Mutating an antibody Fv against a phage tail completion protein

This site on the tail completion protein of an uncultured Caudovirales phage poses a problem of mixed chemistry. Its strands and loops place lysines and an arginine beside valines, prolines, small polar side chains and exposed backbone. A binder has to cover the nonpolar parts while compensating the polar groups for the water they lose.

Target sequence: MTALTTEARTTLATAFTGLGYKVYSAVPNVPTPKSIVIIPDTPWILPNRIGSTLSYEVFWKVIVTVSPRNNDAAQLDSENAVDTLLAAIPNPYTFTRVGPPQLTDVGAQGTVITTEINVSVRMKE

Starting Fv: VH: EVQLVESGGGLVQPGGSLRLSCAASGFTFSDYNMVWVRQAPGKGLEWVAFIDDNDAFKYYADTMKGRFTISRDNSKNTLYLQMNSLRAEDTAVYYCTRESIYTFTLDVWGQGTLVTVSS VL: DIQMTQSPSSLSASVGDRVTITCSASSSVDYVYWYQQKPGKSPKPWIYRTSSLESGVPSRFSGSGSGTDFTLTISSLQPEDFATYYCQHNQDFPETFGQGTKVEIK

Folding the sequences together gives this model.
Amino acid sequence: MTALTTEARTTLATAFTGLGYKVYSAVPNVPTPKSIVIIPDTPWILPNRIGSTLSYEVFWKVIVTVSPRNNDAAQLDSENAVDTLLAAIPNPYTFTRVGPPQLTDVGAQGTVITTEINVSVRMKE
Amino acid sequence: EVQLVESGGGLVQPGGSLRLSCAASGFTFSDYNMVWVRQAPGKGLEWVAFIDDNDAFKYYADTMKGRFTISRDNSKNTLYLQMNSLRAEDTAVYYCTRESIYTFTLDVWGQGTLVTVSS
Amino acid sequence: DIQMTQSPSSLSASVGDRVTITCSASSSVDYVYWYQQKPGKSPKPWIYRTSSLESGVPSRFSGSGSGTDFTLTISSLQPEDFATYYCQHNQDFPETFGQGTKVEIK
């Protein structure tokens, strides 16, 4: 299962490469503007009980970070990032939820805006 | 023509202050994150500081933290580096650099401005 | 902080030689970025995201690696390739450079 989940994450990360966001495989020490981080969701993996073949559904959080601006510009930047990422989600992934943009204080470095997109993919053994 | 031009370097005594400027032209300055990089004579490249495109996020190398302040004025297409409490080891050519929005490499570099800290 | 250590610090080679420069990170990084600098000039971006050549970079250059160990290879060294090469990571702040590898004429 671990090799398949790593391949699933890598497929998602590859699909987001080249869209104007820096894609991270590991979580950086601070959230950086114009970045994408892919981490396990909660729940991360659920069994899929439809049909006779054992399968799994794997869930990821896709966190996109943009620079804060005045309220209107920050909202537009977040909307554009979400639109871009949703359009780039590769089959057979689907999105399950998009959260609202949230202001995130990163201490002495300042502030960023983060938006969470939740996605899932069905995997079979 | 995409261009970055640094200015404000010169000779300064230890403990002194200096402000570097970097004039940007040929691109939409407010779309780009910016980085200062320095190079001591005969030495390698040293990352100094980062600022995001909206002046809301900044990061400094540990040896510069508390002494240097990066800033920008998007209305003037200008990046700044305020350097305080200068030391002999701050002697270097200071480069203004632009972070690519496509590859995230430092894709445009100025010619550099020399800062010499000496008694 | 993540430290980048290049090896060798300098090398002498002849035109036509195969040259390999290594870059080791003190902890795992997703990608490294390579820059070429000639004396008296500013650095130029050369290789991005470990293995992708910047526009105008000759196909004799290649980059590879993952985790902590990365390489830049020149398959057949040309006179215009004598320069200093730097690697950089952007995994965490600060986004440090290697100390450089000077490639000189033998």

The structures and effects on binding described here are a prediction model's presumably reasonable guesses, and none has been measured. Binder residues are marked HC for the heavy chain or LC for the light chain, and unmarked residues belong to the target. Numbering runs sequentially along each chain. Each round is made from, and compared with, the working design, which is the best so far.

Round 1. HC Asp53Trp replaces a CDR-H2 aspartate that forms salt bridges with target Lys34 and Arg69 and a hydrogen bond with Ser67. The variant scores far below the starting Fv, which remains the working design. It cannot be placed reliably on the target, so its contacts are unknown. The likely trouble is that a bulky, neutral indole removes the negative charge from a basic patch and may crowd it as well.

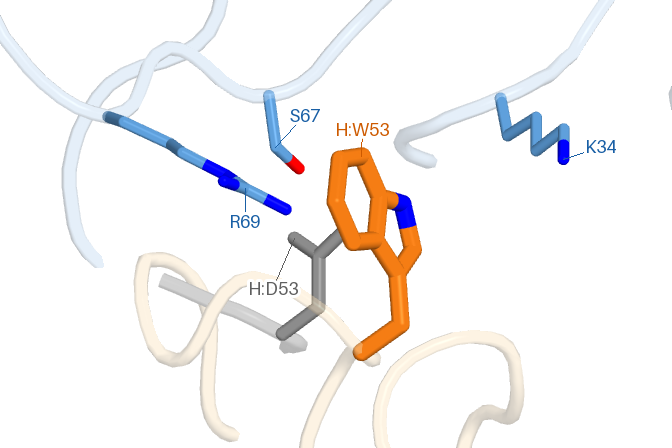
HC Asp53Trp, with the old side chain in gray, the new one in orange, and target Lys34, Ser67 and Arg69 in blue. Here and below, any dashes link polar atoms that lie close in one sampled model; some don't hold up in repeat predictions, and the text doesn't count them.

Round 2. LC Asn90Arg changes a CDR-L3 residue that rests against target Lys22 and hydrogen bonds to it through its own backbone. The result scores far below the working design and is dropped. No dependable binding arrangement emerges. Arginine probably brings a long, positively charged side chain too close to Lys22, where it could also disturb that lysine's salt bridge with LC Glu95.

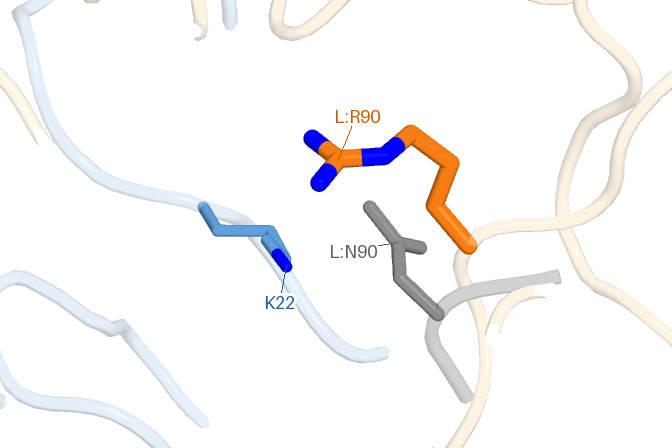
LC Asn90Arg beside target Lys22.

Round 3. LC Asp30Asn + LC Asn90Gln alters the same neighbor of Lys22, along with a CDR-L1 aspartate that lies against target Ser25 and hydrogen bonds to its backbone. The pair scores below the working design and is not kept. LC Asn30 only grazes Val23, Tyr24 and Ser25, while LC Gln90 hydrogen bonds to Lys22. Elsewhere, HC Glu99 gains a salt bridge with Lys22, and Asn29 gains a hydrogen bond from LC Asp92 but loses the one with the LC Phe93 backbone. The looser hold on Ser25 is a plausible cause, though neither mutation is tested alone.

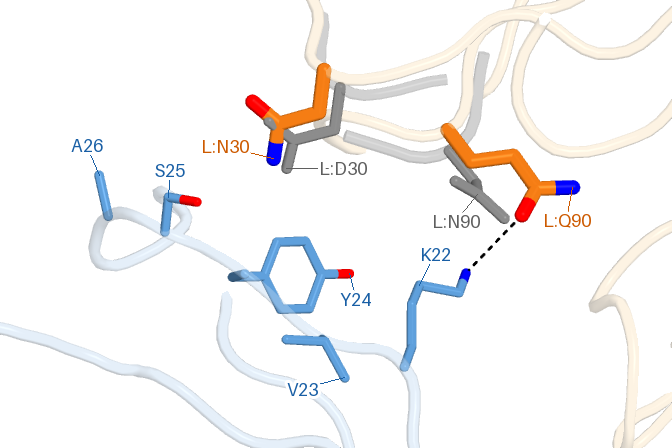
LC Asp30Asn + LC Asn90Gln along the target stretch from Lys22 to Ala26.

Round 4. LC Phe93Trp enlarges a CDR-L3 aromatic residue whose ring sits on target Val30 and Thr32 and whose backbone hydrogen bonds to Asn29. This variant scores above the working design and takes its place. Tryptophan keeps those contacts, leans on Asn29 and adds a hydrogen bond to Thr32, while neighboring LC Asp92 gains one to Asn29. The indole seems to suit this partly polar loop because it offers both a broad nonpolar face and an NH donor.

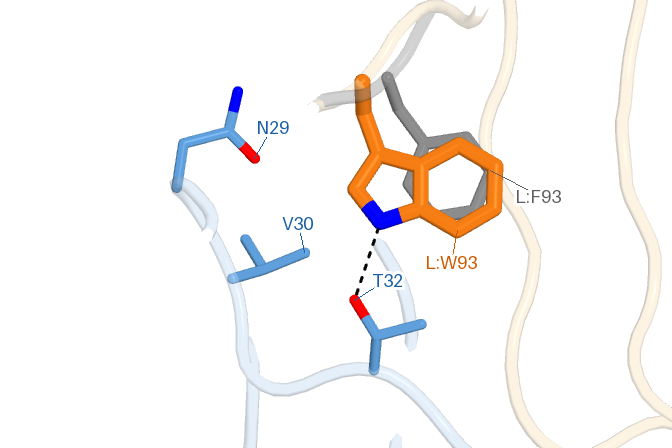
LC Phe93Trp with target Asn29, Val30 and Thr32.

Round 5. LC Gln91Ile puts a branched hydrocarbon in place of a CDR-L3 glutamine that lightly brushes target Tyr24, Ser25, Ala26 and Pro28. It scores below the working design, so glutamine stays. Isoleucine makes only faint contact with Tyr24 and Pro28. Such marginal contacts do not explain the result well, although a nonpolar group left with little to pack against may be a liability.

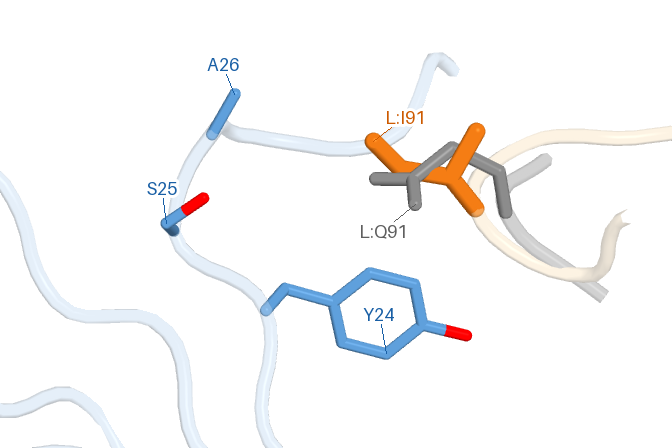
LC Gln91Ile near target Tyr24, Ser25 and Ala26.

Round 6. HC Asp53Glu adds a methylene to the CDR-H2 acid that pairs with target Lys34 and Arg69 and hydrogen bonds to Ser67. The mutation scores above the working design and is carried forward. Glutamate retains only the Lys34 salt bridge, but HC Asn54 now touches Ser67 and hydrogen bonds to it. HC Tyr59 also gains a hydrogen bond to Asn29, and HC Asp52 comes away from Pro33. The longer side chain may preserve the charge pairing while letting the rest of the loop settle more favorably.

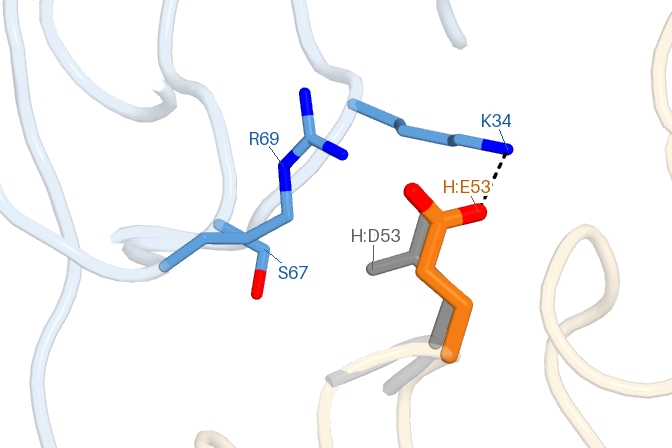
HC Asp53Glu with target Lys34, Ser67 and Arg69.

Round 7. HC Phe57Thr + HC Tyr59Ala exchanges two CDR-H2 rings for small side chains. HC Phe57 lies across target Val30, Thr32, Pro33, Val106 and Gln109, and HC Tyr59 contacts Val30 and Gln109 and hydrogen bonds to Asn29. The variant scores far below the working design and is discarded. The prediction yields no trustworthy complex. Threonine and alanine are presumably too small to cover this largely nonpolar surface, but the loss cannot be divided between them.

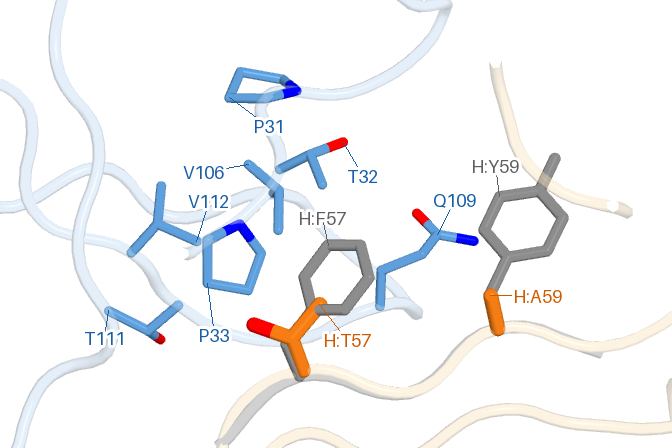
HC Phe57Thr + HC Tyr59Ala laid onto the earlier design's pose, with target residues including Thr32, Pro33, Val106 and Gln109.

Round 8. LC Asp92Glu lengthens a CDR-L3 acid that sits against target Pro28 and Asn29 and hydrogen bonds to the latter's backbone and side chain. It scores about level with the working design, which keeps aspartate. Glutamate still touches both residues but gives up the hydrogen bonds. The LC Asn90 backbone gains a bond to Tyr24, while some other contacts with Lys22, Asn29 and Val30 lapse. Either the changes offset each other, or the aspartate's hydrogen bonds contribute little.

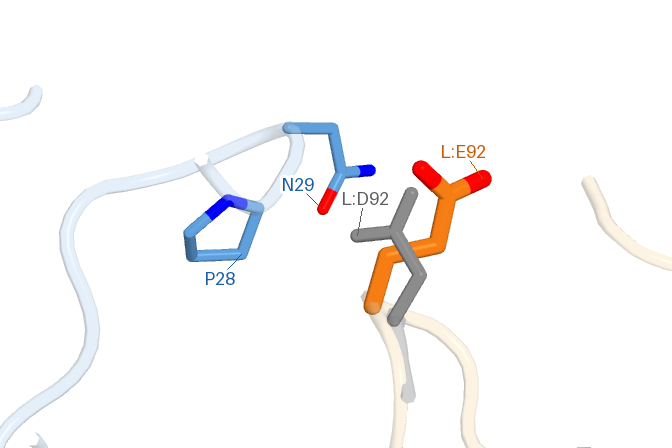
LC Asp92Glu beside target Pro28 and Asn29.

Round 9. HC Phe104Tyr + LC Arg49Tyr changes a CDR-H3 ring that covers target Gly20, Tyr21 and Lys22, and a CDR-L2 arginine that rests on Thr17. Together they score below the working design, and neither is retained. HC Tyr104 hydrogen bonds to the backbone of Tyr21 and Lys22 but leaves Gly20. LC Tyr49 hardly reaches Thr17, and HC Tyr59 loses its bond to Asn29. The new hydrogen bonds may not repay the cost of stripping water from a hydroxyl, or the arginine may be missed; this round cannot tell which.

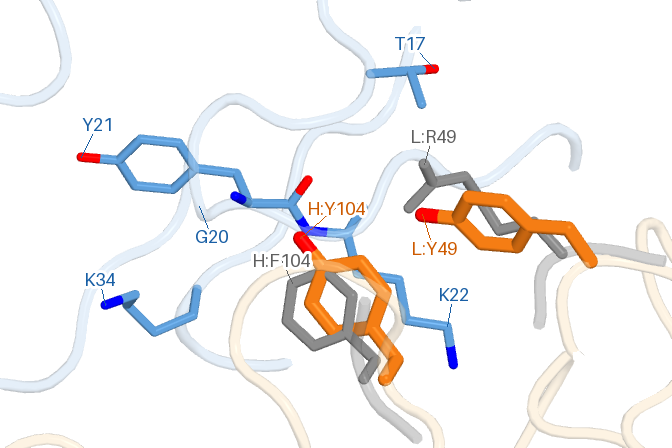
HC Phe104Tyr + LC Arg49Tyr with target Thr17, Gly20, Tyr21, Lys22 and Lys34.

Round 10. HC Tyr102Ser + LC Trp93Tyr removes a CDR-H3 ring lying on target Leu19 and Gly20, and replaces the indole that covers Val30 and Thr32 and hydrogen bonds to Thr32. The combination scores below the working design and is set aside. HC Ser102 just skims Gly18. LC Tyr93 stays on Val30 and Thr32 but hydrogen bonds to Lys22 instead of Asn29 and Thr32. In CDR-H2, HC Asn54 loses its bonds to Ser67 and Pro68, while HC Phe57 reaches Val112 and HC Tyr59 bonds to the Pro31 backbone. On this evidence alone, either mutation could be responsible.

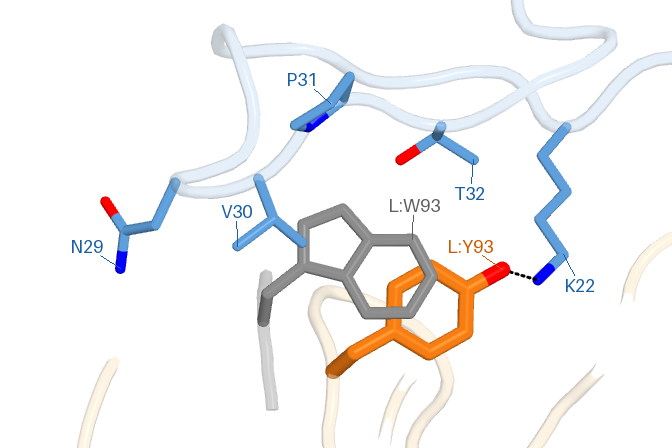
LC Trp93Tyr with target Lys22 and the loop from Asn29 to Thr32.

Round 11. HC Lys58Arg swaps one basic residue for another at a CDR-H2 position that meets target Gln109 through a hydrogen bond between backbones. The two versions score about the same, and lysine stays. Arginine makes the same bond, which probably explains the tie, since a main-chain contact need not depend on the side chain.

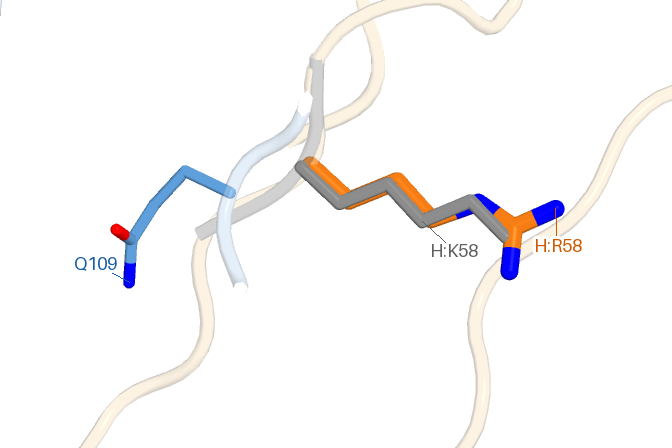
HC Lys58Arg beside target Gln109.

Round 12. HC Phe104Trp widens the CDR-H3 ring over target Gly20, Tyr21 and Lys22. The variant scores on a par with the working design and is not adopted. Tryptophan covers the same residues and extends to Lys34, and the LC Asn90 backbone gains a hydrogen bond to Lys22. However, LC Arg49 leaves Thr17 and HC Tyr59 loses its bond to Asn29. Phenylalanine appears to supply most of the useful packing already.

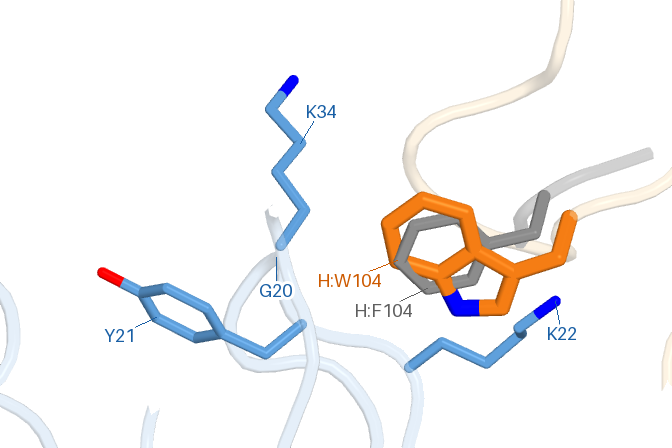
HC Phe104Trp with target Gly20, Tyr21, Lys22 and Lys34.

Round 13. LC Trp93Phe restores the original CDR-L3 residue, now alongside HC Glu53, in place of the indole on target Val30 and Thr32. The reversion scores below the working design, so tryptophan remains. Phenylalanine preserves the packing and the backbone bond to Asn29 but cannot hydrogen bond to Thr32. HC Asp52 returns to Pro33, and HC Tyr59 loses its bond to Asn29. As in round 4, the indole's bond to Thr32 is a likely source of the difference.

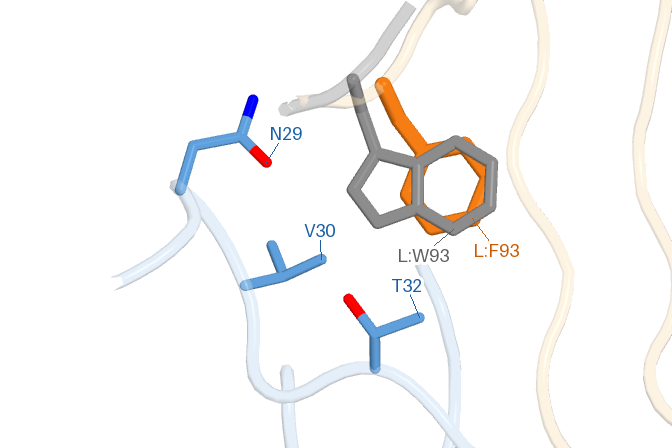
LC Trp93Phe with target Asn29, Val30 and Thr32.

Round 14. LC Asn90Ile replaces the CDR-L3 amide lying against target Lys22 with a nonpolar side chain of similar size. It scores roughly even with the working design, which is left unchanged. Isoleucine still touches Lys22 and its backbone hydrogen bonds to Tyr24, while LC Asp30 packs less closely with Ser25 and HC Tyr59 loses its bond to Asn29. The amide thus seems dispensable, perhaps because a compact side chain can rest on the lysine's hydrocarbon stem.

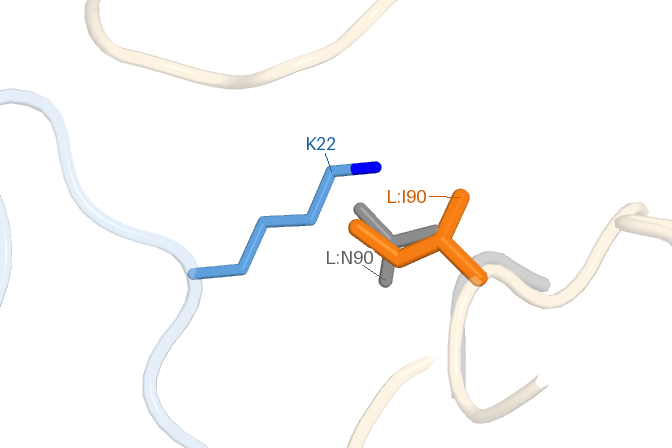
LC Asn90Ile beside target Lys22.

Round 15. HC Tyr102Ser, this time alone, removes the CDR-H3 ring from target Leu19 and Gly20. The variant scores about level with the working design, and tyrosine is kept. Serine makes no lasting contact with the target, and LC Asn90 slips off Lys22. The ring's packing apparently matters little, which points to LC Trp93Tyr, alone or in combination, as the probable cause of the drop in round 10.

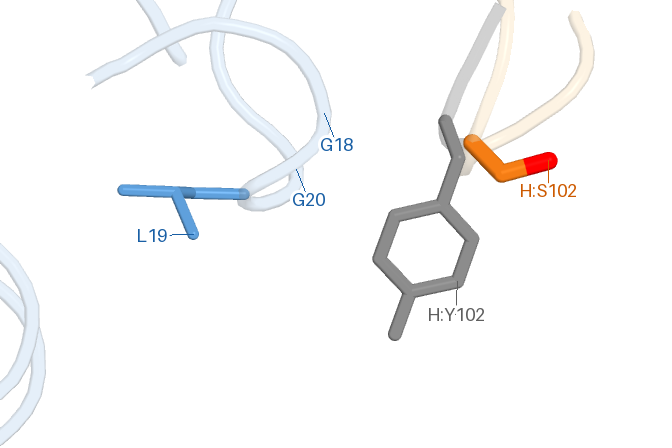
HC Tyr102Ser near target Gly18, Leu19 and Gly20.

Round 16. LC Tyr31Arg + LC Asn90Asp changes a CDR-L1 tyrosine that scarcely meets target Thr17, and the CDR-L3 asparagine against Lys22. The pair scores above the working design, and both mutations are carried forward. LC Arg31 hydrogen bonds to the Val23 backbone. LC Asp90 stays against Lys22, forms a salt bridge with it and bonds to Tyr24 through its own backbone. LC Gln91 settles onto Tyr24, while the HC Tyr59 bond to Asn29 is lost. Charge pairing with Lys22 is a likely contributor and fits the opposite result with arginine in round 2, but neither mutation is isolated.

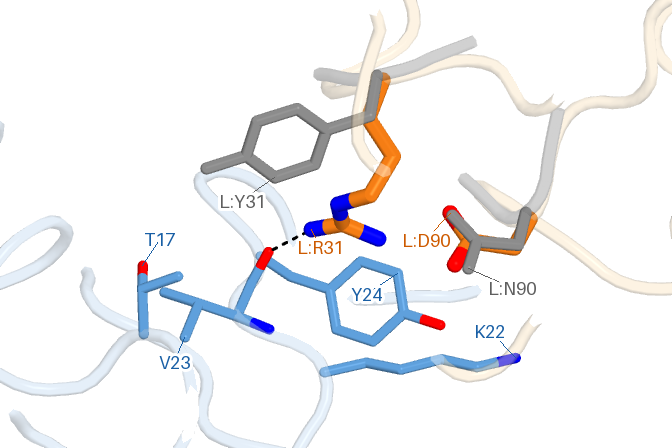
LC Tyr31Arg + LC Asn90Asp with target Thr17, Lys22, Val23 and Tyr24.

Round 17. HC Asn33Asp places a negative charge on a CDR-H1 residue in glancing contact with target Lys34. It scores much the same as the working design and is not taken up. Aspartate moves against Lys34 and forms a salt bridge. Because HC Glu53 already pairs with that lysine, another acid may gain only enough to cover its own loss of water.

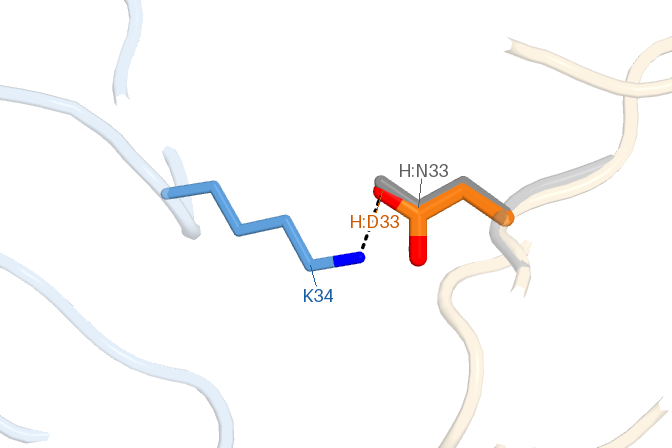
HC Asn33Asp beside target Lys34.

The best design overall is the one from round 16, carrying HC Asp53Glu + LC Tyr31Arg + LC Asn90Asp + LC Phe93Trp. It scores far above the starting Fv, and its interface is predicted with confidence.

Final Fv: VH: EVQLVESGGGLVQPGGSLRLSCAASGFTFSDYNMVWVRQAPGKGLEWVAFIDENDAFKYYADTMKGRFTISRDNSKNTLYLQMNSLRAEDTAVYYCTRESIYTFTLDVWGQGTLVTVSS VL: DIQMTQSPSSLSASVGDRVTITCSASSSVDRVYWYQQKPGKSPKPWIYRTSSLESGVPSRFSGSGSGTDFTLTISSLQPEDFATYYCQHDQDWPETFGQGTKVEIK

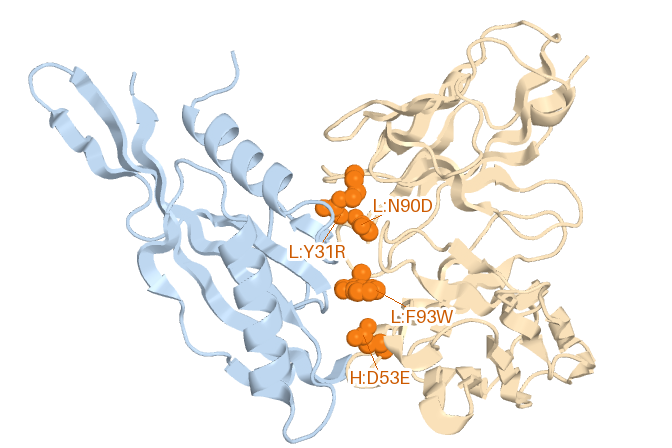
The whole final complex, with the target in pale blue, the binder in pale orange and the side chains that differ from the start as orange spheres.

Against this target, the predictions favor acids facing the lysines: HC Glu53 at Lys34, and LC Asp90, LC Glu95 and HC Glu99 around Lys22. They favor aromatic cover from HC Phe57 and HC Tyr59, tested only together, over the surface around Val30 and Gln109, and accept phenylalanine or tryptophan at HC 104. At LC 93 they prefer tryptophan, which both packs and hydrogen bonds at Thr32. Polar contacts complete the modelled interface, with LC Asp30 and LC Arg31 along Val23 to Ser25, HC Asp52 and HC Asn54 at Ser67, and the CDR-H2 backbone against Gln109 and Thr111.

For predicted binding, the changes to avoid are a bulky neutral ring at HC 53, arginine at LC 90, isoleucine at LC 91 and shrinking both CDR-H2 rings at once. HC 58, HC 102 and LC 92 tolerate the single mutations tried, and a further acid at the already paired Lys34 brings no evident predicted gain.